# Side-chain changes in a minibinder against ribosomal protein bS6

The target was the bacterial small ribosomal subunit protein bS6.

Target sequence: MNRTYELMFIVRPDMTDEDLDKLISTLQSAVPAAGGTVKSVDKMGKRRLAYTVRRFNDGIYVLLVVEGGGAVIHELERRLRVTEPVIKFLTVRIDEEQKRLAKIKAIRDARRKVSAQPAAPAEEAAAPAAETPATA

Starting binder sequence: GKLFALAPDGLVEIDVEDRRLTVRPPGKPPQTAEIDPDLRVNNAIYQPHKDYLYVALFSDDPDDLAGELYRFDLSNQ

In silico complex, binder last:
């Protein structure tokens, strides 16, 4: 069963384009190895961060769109966690992932105490892009 | 506070109040999402390919690499 995942990752601003391309190539190779397909890669450029992360005021943004099972996105996230220049990574929230996370939370809450458990948020986010001004 | 993003039809207003992210494109109905209150909007990126606005939320904690990305479709409202 295949789904589309959108993964954005952000790297430190002093990463060279050569090193960024190598990282992207590594992630692109990992996708078919995990049974998926790379749909697109969009280098979105260096952008000002609204607040400092790891003492950086800028970051280089990349959007990677892949199709595949959950193992694909899990493997990409695993790789990003151990890739030193990566300062943040973000996955688009989708209805099925929110349902799965709510189920896991409900199991944990039931193990602690029997309680009336509302479903985790049923609302799903949809997100297009913009720039934010820096603020103190 | 409010943030703004430039899209072809004008400025899109991005507002976070409590746990609710609201995106208000000019001339179209607002779109909302409930967000993790521990995260802050850091950037919003317009992608013209499908007329999408991506809003990136993360903490300033360098040990917390994972954040949330919200995608808003500006083409169909």
């Amino acid at each position: 069963m295949n789904r589309t995942y959108e993964l954005m990752f952000i790297v430190r601003p002093d990463m060279t384009d050569e090193d960024l391309d190598k990282l992207i190539s590594t992630l692109q190779s990992a996708v078919p190895a995990a049974g998926g397909t790379v749909k697109s890669v969009d280098k979105m450029g260096k952008r000002r961060l609204a607040y400092t992360v790891r003492r950086f005021n800028d970051g280089i943004y990349v959007l990677l769109v892949v199709e595949g099972g959950g193992a694909v996105i899990h493997e990409l996230e695993r790789r990003l966690r151990v890739t030193e220049p990566v300062i943040k990574f973000l996955t688009v929230r989708i209805d099925e992932e929110q349902k799965r996370l709510a189920k896991i939370k409900a199991i944990r809450d039931a193990r602690r105490k029997v309680s009336a458990q509302p479903a985790a948020p049923a609302e799903e986010a949809a997100a297009p892009a913009a720039e934010t001004p820096a603020t103190a | 506070g409010k943030l703004f993003a430039l899209a072809p039809d004008g400025l899109v207003e991005i507002d976070v109040e409590d746990r609710r992210l609201t995106v208000r494109p000019p001339g179209k109905p607002p779109q909302t999402a409930e967000i993790d209150p521990d995260l802050r909007v850091n950037n919003a990126i317009y992608q013209p390919h499908k007329d999408y606005l991506y809003v990136a939320l993360f903490s300033d904690d360098p040990d917390d690499l994972a954040g949330e990305l919200y995608r808003f479709d500006l083409s169909n409202q």

All structures and binding effects described here, however plausible, were computed rather than measured.

## The central strands and flanking loops

The first variant changed the binder's alanine 33 to glycine, tyrosine 54 to glutamate and alanine 66 to valine. Ala33 had no stable target contact, Tyr54 hydrogen-bonded to target Glu6 and lay against Met8 and Leu63, and Ala66 touched target Phe89. The modelled interface deteriorated sharply, and the binder could not be placed reliably. Replacing an aromatic ring with a negative charge beside target Glu6 was a plausible cause.

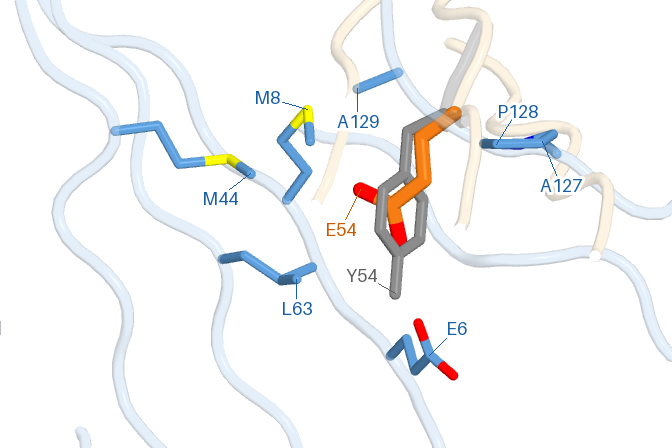
Tyrosine 54 to glutamate, with the old side chain gray, the new one orange and target residues, including Glu6, Met8 and Leu63, blue. Each close-up shows one of several predicted models, with close polar atoms joined by dashes; the description keeps to bonds found in a majority of the models.

The starting sequence, still the working design, next received alanine 44 to valine, tyrosine 52 to valine and phenylalanine 58 to tryptophan. Only Phe58 had been substantially engaged, against target Ile10, Tyr51, Val53, Lys88 and Leu90. The modelled interface held about level. Trp58 reached target Leu49 and added a hydrogen bond to Tyr51, but the binder shifted and its Glu68 lost a salt bridge to target Arg93, perhaps cancelling any gain.

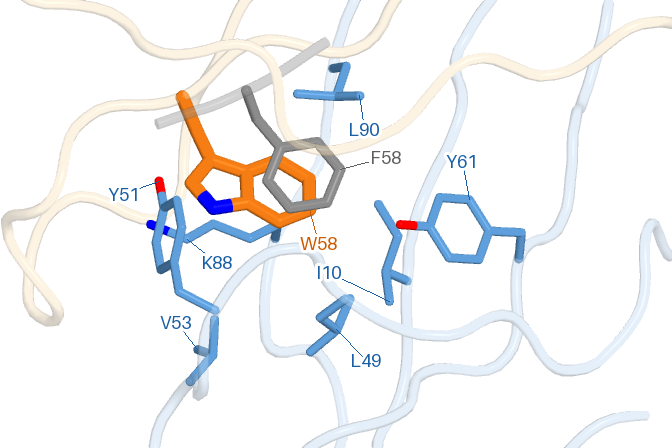
Phenylalanine 58 to tryptophan, with target Ile10, Leu49, Tyr51 and Lys88.

Another variant combined valine 55 to isoleucine, phenylalanine 58 to methionine and leucine 65 to tryptophan. Val55 had no steady partner, Phe58 occupied the patch around target Tyr51, and Leu65 rested on target Arg81, Ile87 and Phe89. The modelled interface deteriorated. In a shifted pose, Met58 no longer packed against target Tyr51 or Val53, and Trp65 missed target Ile87, suggesting a poorer nonpolar fit.

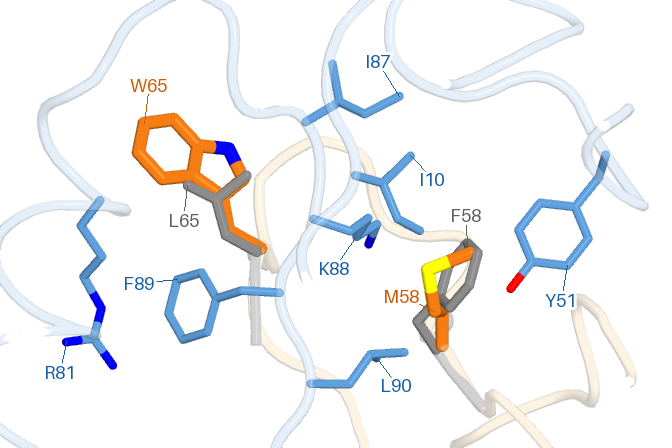
Phenylalanine 58 to methionine and leucine 65 to tryptophan, with target Tyr51, Ile87 and Phe89.

Alanine 44 to glycine, isoleucine 45 to methionine and alanine 66 to leucine followed. Ala44 lacked lasting contacts, Ile45 sat among target Met8, Met44, Arg47 and Tyr61, and Ala66 met target Phe89. The modelled interface deteriorated greatly, leaving no dependable pose. Glycine and methionine are both flexible and may have loosened a well-packed segment.

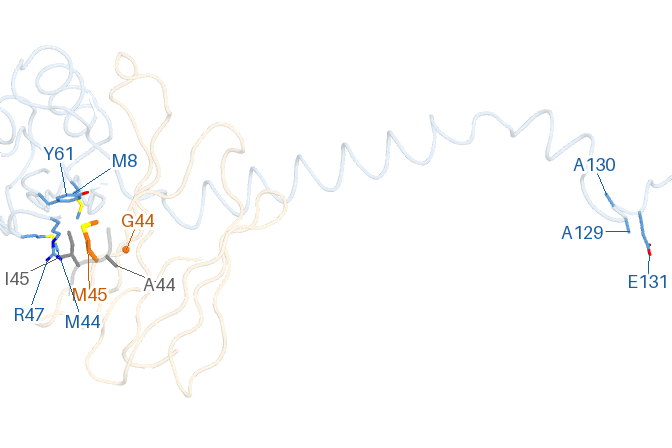
Isoleucine 45 to methionine and alanine 44 to glycine, with target Met8, Met44, Arg47 and Tyr61.

One binder loop then received asparagine 42 to aspartate, asparagine 43 to glycine and alanine 44 to phenylalanine. Asn42 had hydrogen-bonded to the target backbone at Ala50 and Tyr51, and Asn43 to target Tyr61 and the Arg48 backbone. The modelled interface deteriorated, and the binder's position became uncertain. A likely reason was the loss of side-chain amides, which can donate hydrogen bonds to backbone carbonyls.

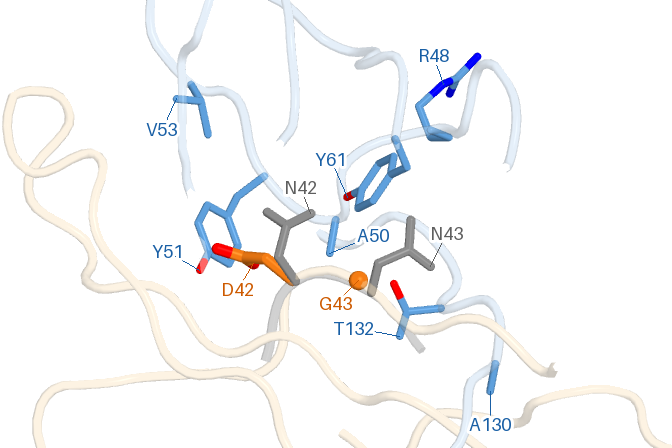
Asparagine 42 to aspartate and asparagine 43 to glycine, with target Arg48, Ala50, Tyr51 and Tyr61.

Asparagine 43 to aspartate was paired with leucine 65 to phenylalanine, altering the partners of target Arg48 and Tyr61 and of target Arg81, Ile87 and Phe89, respectively. The modelled interface deteriorated, with no trustworthy placement. Either the missing hydrogen-bond donor or the bulkier ring could have been responsible.

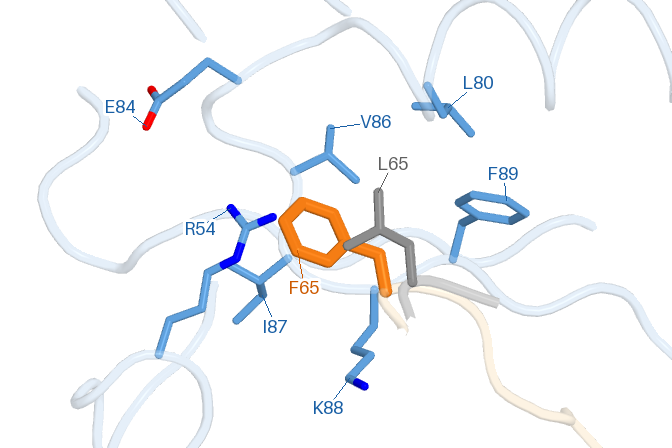
Leucine 65 to phenylalanine, with target Val86, Ile87 and Phe89.

The next changes were threonine 32 to glutamate, aspartate 64 to glutamate and glutamate 68 to aspartate. Thr32 had no regular contact, the Asp64 backbone bonded to target Lys88, and Glu68 formed a salt bridge with target Arg93. The modelled interface improved, and this variant became the working design. The pose moved, but all three positions kept their previous contact patterns, which therefore did not explain the gain.

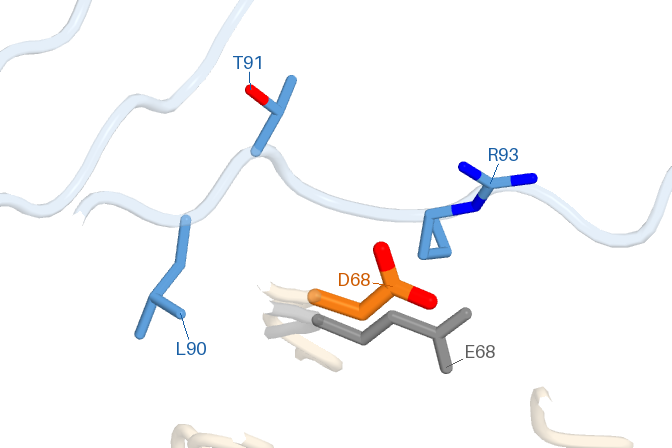
Glutamate 68 to aspartate, with target Leu90, Thr91 and Arg93.

## The surface around target Tyr51 and Leu90

Asparagine 42 to isoleucine was tried with serine 59 to aspartate and arginine 71 to lysine. Asn42 had bonded to target Ala50 and Tyr51, the Ser59 backbone to target Lys88, and Arg71 had paired with target Glu6. The modelled interface deteriorated. Ile42 lay against target Leu49, Tyr51 and Val53 in a shifted pose, while Lys71 only grazed target Glu6. Lost polar contacts may have outweighed the new packing.

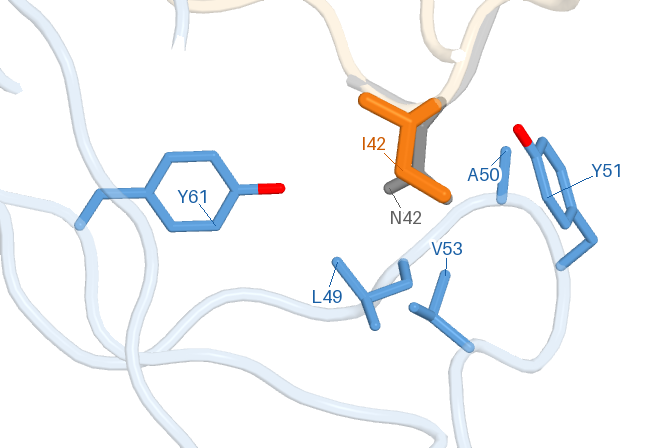
Asparagine 42 to isoleucine, with target Leu49, Ala50, Tyr51 and Val53.

A related variant carried only asparagine 42 to isoleucine and arginine 71 to lysine, replacing the same partners of target Tyr51 and Glu6. Here the modelled interface deteriorated severely. Lys71 kept the salt bridge, but Ile42 scarcely reached the target, and binder Phe58 and Ser59 lost contacts with target Ile10 and Lys88, respectively. Isoleucine apparently fitted poorly in these surroundings.

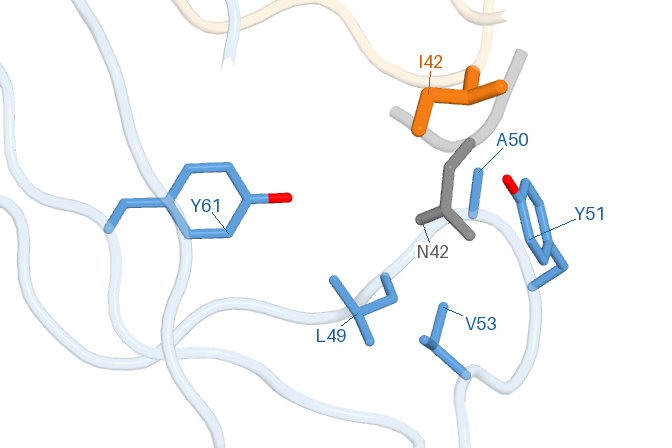
Asparagine 42 to isoleucine, with target Ala50, Tyr51 and Tyr61.

Asparagine 42 to isoleucine was then combined with phenylalanine 58 to alanine. Both old residues had touched target Tyr51, and Phe58 also covered target Ile10. The modelled interface improved, and both changes entered the working design. Ile42 settled against target Ile10, Leu49 and Tyr51, keeping the backbone bond to Ala50. Binder Ala58 and Ser59 made backbone bonds to target Tyr51, and binder Gly67 gained one to target Thr91. Removing the ring probably made room for isoleucine, although neither change was tested alone.

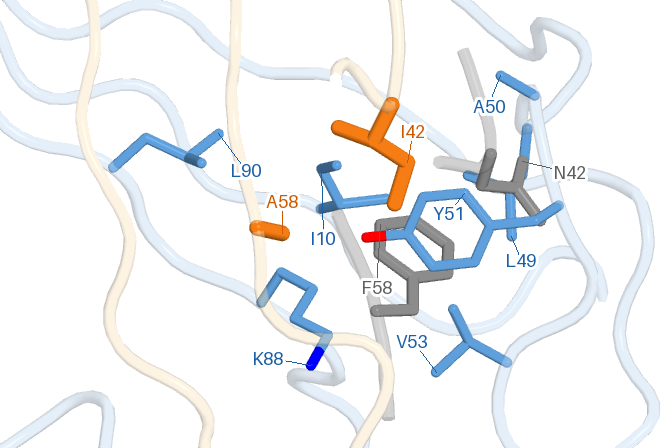
Asparagine 42 to isoleucine and phenylalanine 58 to alanine, with target Ile10, Leu49 and Tyr51.

Next came alanine 56 to proline, aspartate 60 to glutamine and arginine 71 to lysine. Ala56 had touched target Leu90, Asp60 had brushed target Tyr51, and Arg71 had paired with target Glu6. The modelled interface improved, and all three were carried forward. Pro56 reached target Met8 as well as Leu90, Gln60 leaned on target Tyr51, and Lys71 preserved the salt bridge. The added packing seemed the likeliest explanation.

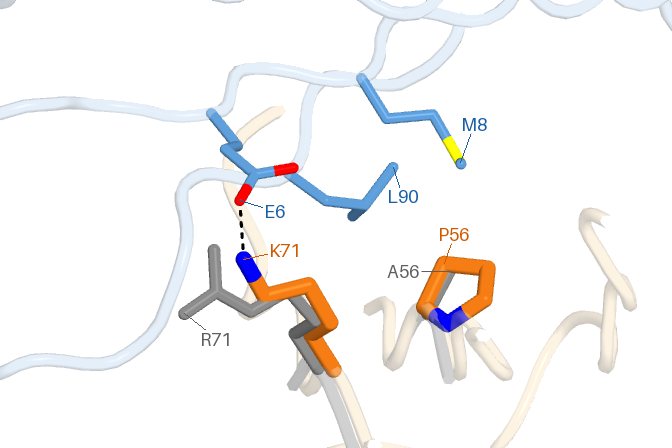
Arginine 71 to lysine and alanine 56 to proline, with target Glu6, Met8 and Leu90.

## The strand pairing and adjoining loops

Glutamine 47 to lysine, leucine 65 to aspartate and leucine 69 to tyrosine were introduced together. Gln47 had hydrogen-bonded to target Asp42. Leu65 now lay on target Val86, Ile87 and Phe89, and Leu69 on target Glu6, Met8 and Leu90 through Val92. The modelled interface deteriorated greatly, and no reliable pose emerged. Placing polar groups on two largely nonpolar patches was probably costly.

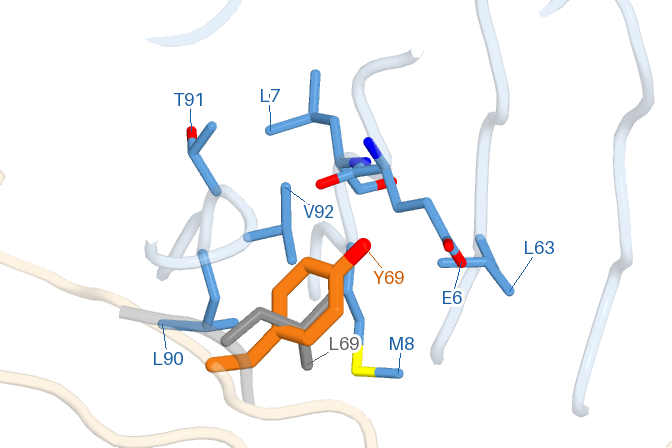
Leucine 69 to tyrosine, with target Glu6, Met8, Leu90 and Val92.

Another variant changed leucine 57 to glutamine, aspartate 63 to methionine and leucine 65 to isoleucine. Leu57 had only skimmed target Leu90, Asp63 had formed a salt bridge with target Arg54, and Leu65 had adjoined target Phe89. A large deterioration of the modelled interface followed, with the binder's placement unresolved. Removing the charge pair or altering the branching at position 65 could have contributed.

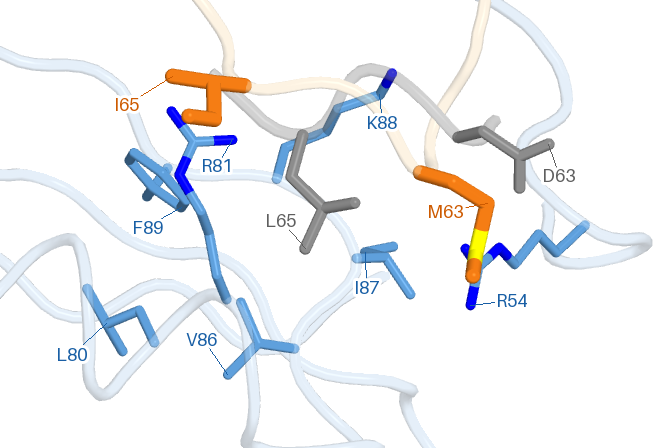
Leucine 65 to isoleucine and aspartate 63 to methionine, with target Arg54, Ile87 and Phe89.

Leucine 65 to valine and aspartate 68 to asparagine altered the contact with target Val86, Ile87 and Phe89 and the partner of target Arg93. The modelled interface deteriorated. Val65 kept the backbone bond to target Phe89 but lost Val86 and Ile87, and Asn68 formed no salt bridge. Shorter reach and lost charge were both plausible causes.

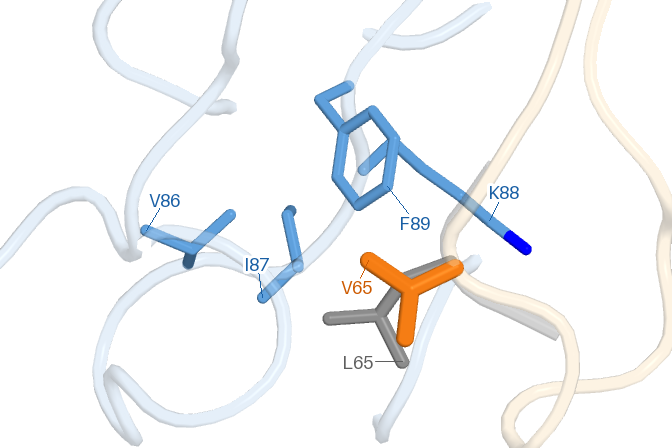
Leucine 65 to valine, with target Val86, Ile87, Lys88 and Phe89.

Glutamate 34 to proline accompanied leucine 65 to tyrosine and leucine 69 to phenylalanine. Glu34 had lightly touched target Arg93, while the leucines lay along the target strand from Ile87 to Val92. The modelled interface deteriorated sharply. Both aromatic residues kept their backbone bonds, with Tyr65 reaching target Arg54 and Phe69 target Leu63. However, the binder shifted and its Ile42 left target Ile10, suggesting that the larger rings were accommodated at a cost elsewhere.

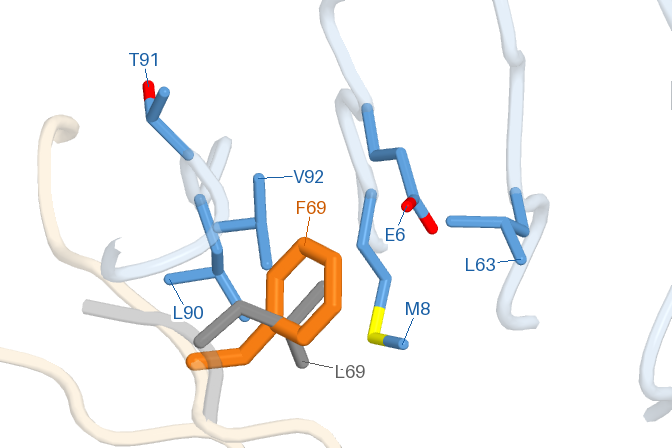
Leucine 69 to phenylalanine, with target Met8, Leu63, Leu90 and Val92.

Valine 41 to alanine was paired with proline 62 to glutamate. Val41 had made marginal contact with target Ala50 and Tyr51, and Pro62 had packed against and bonded to target Arg54. The modelled interface was essentially unchanged in quality, so neither change was kept. Glu62 touched target Val53 and bonded to the Arg54 backbone, while binder Ser59 lost its bond to target Tyr51, possibly an even exchange.

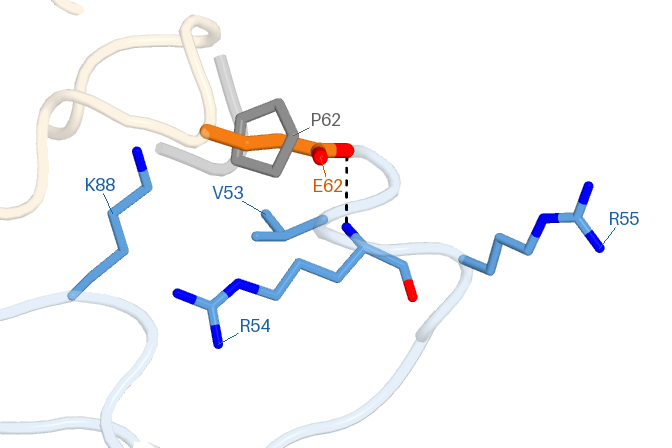
Proline 62 to glutamate, with target Val53 and Arg54.

The following variant carried isoleucine 42 to glutamate, leucine 65 to proline and aspartate 68 to glutamate. Ile42 had rested on target Ile10, Leu49 and Tyr51, Leu65 had shared a backbone bond with target Phe89, and Asp68 had paired with target Arg93. The modelled interface deteriorated severely and gave no credible pose. Charge in a nonpolar patch and proline's lack of a backbone hydrogen-bond donor were both likely liabilities.

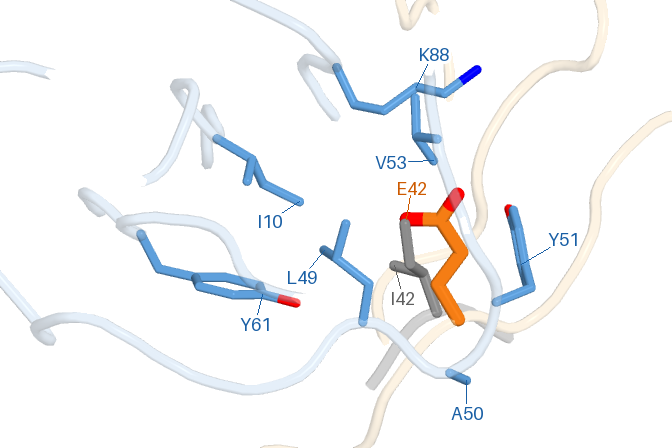
Isoleucine 42 to glutamate, with target Ile10, Leu49 and Tyr51.

Glutamate 34 to serine, alanine 58 to glutamate and glutamine 60 to valine were also tried. Glu34 had grazed target Arg93, Ala58 had engaged target Tyr51 and Lys88, and Gln60 had touched target Tyr51. The modelled interface deteriorated greatly. Glu58 gained a salt bridge to target Lys88, but Val60 made no lasting contact, and binder Ile42 lost its packing against target Ile10, Leu49 and Tyr51. The charge pair apparently could not replace that nonpolar cluster.

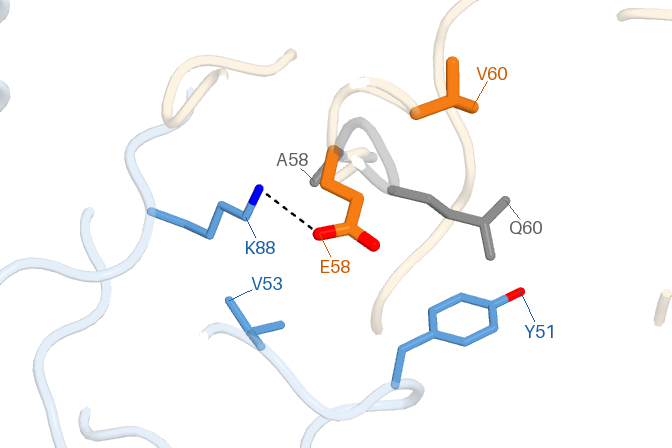
Alanine 58 to glutamate and glutamine 60 to valine, with target Tyr51, Val53 and Lys88.

Aspartate 68 to glutamine was combined with leucine 69 to tryptophan. Asp68 had paired with target Arg93, and Leu69 had made backbone bonds to target Thr91 and Arg93 while covering Met8 and Val92. The deterioration in the modelled interface was large. Trp69 bonded instead to the target backbone at Glu6 and Leu90, the salt bridge disappeared, and binder Gly67 lost its bond to target Thr91. The bulky indole may have pried the paired strands apart.

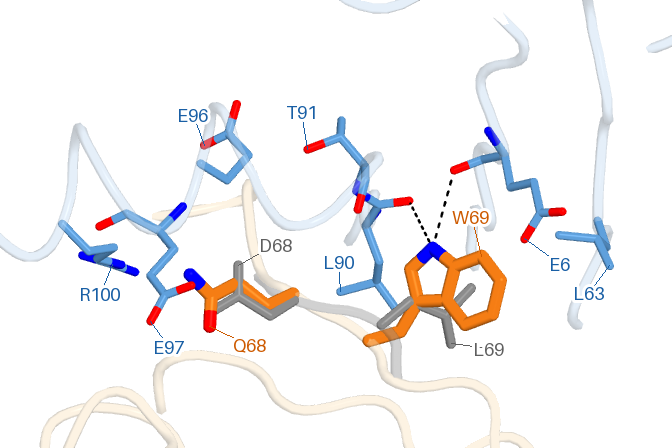
Leucine 69 to tryptophan and aspartate 68 to glutamine, with target Glu6, Leu63, Leu90 and Thr91.

## The whole interface

The best design overall carried threonine 32 to glutamate, asparagine 42 to isoleucine, alanine 56 to proline, phenylalanine 58 to alanine, aspartate 60 to glutamine, aspartate 64 to glutamate, glutamate 68 to aspartate and arginine 71 to lysine. Its modelled interface was confidently predicted and greatly improved over the start.

Final binder sequence: GKLFALAPDGLVEIDVEDRRLTVRPPGKPPQEAEIDPDLRVINAIYQPHKDYLYVPLASQDPDELAGDLYKFDLSNQ

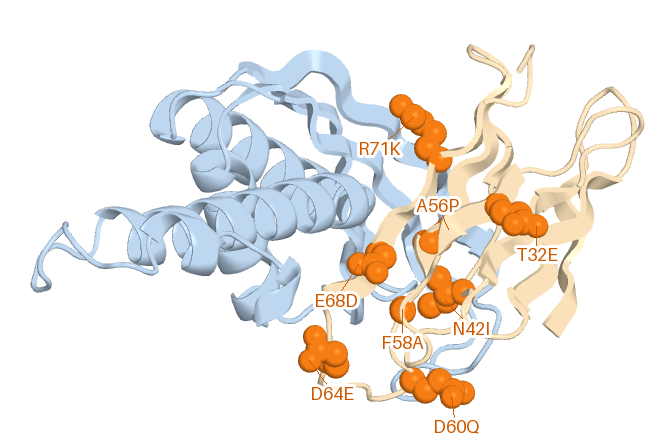
The final complex, with the target pale blue, the binder pale orange and side chains that differ from the start as orange spheres.

The predictions favored a binder whose residues 65, 67 and 69 paired backbone to backbone with target Phe89, Thr91 and Arg93. Leucine suited binder positions 65 and 69: every variant replacing either fared worse, although each also carried other changes. The favored nonpolar center placed binder Ile45, Tyr54 and Pro56 around target Met8. Beside target Ile10 and Tyr51, isoleucine at binder position 42 was favored only together with a small alanine at 58, and binder Gln60 added packing nearby.

Around this center, the predictions favored acidic binder residues at 63 and 68 facing target Arg54 and Arg93, a basic residue at 71 facing target Glu6, and amides at 43 and 47 for target Tyr61 and Asp42. They disfavored variants that put charge on the nonpolar patches, introduced aromatic bulk at binder positions 65 or 69, or removed those polar partners, even when new contacts appeared in exchange.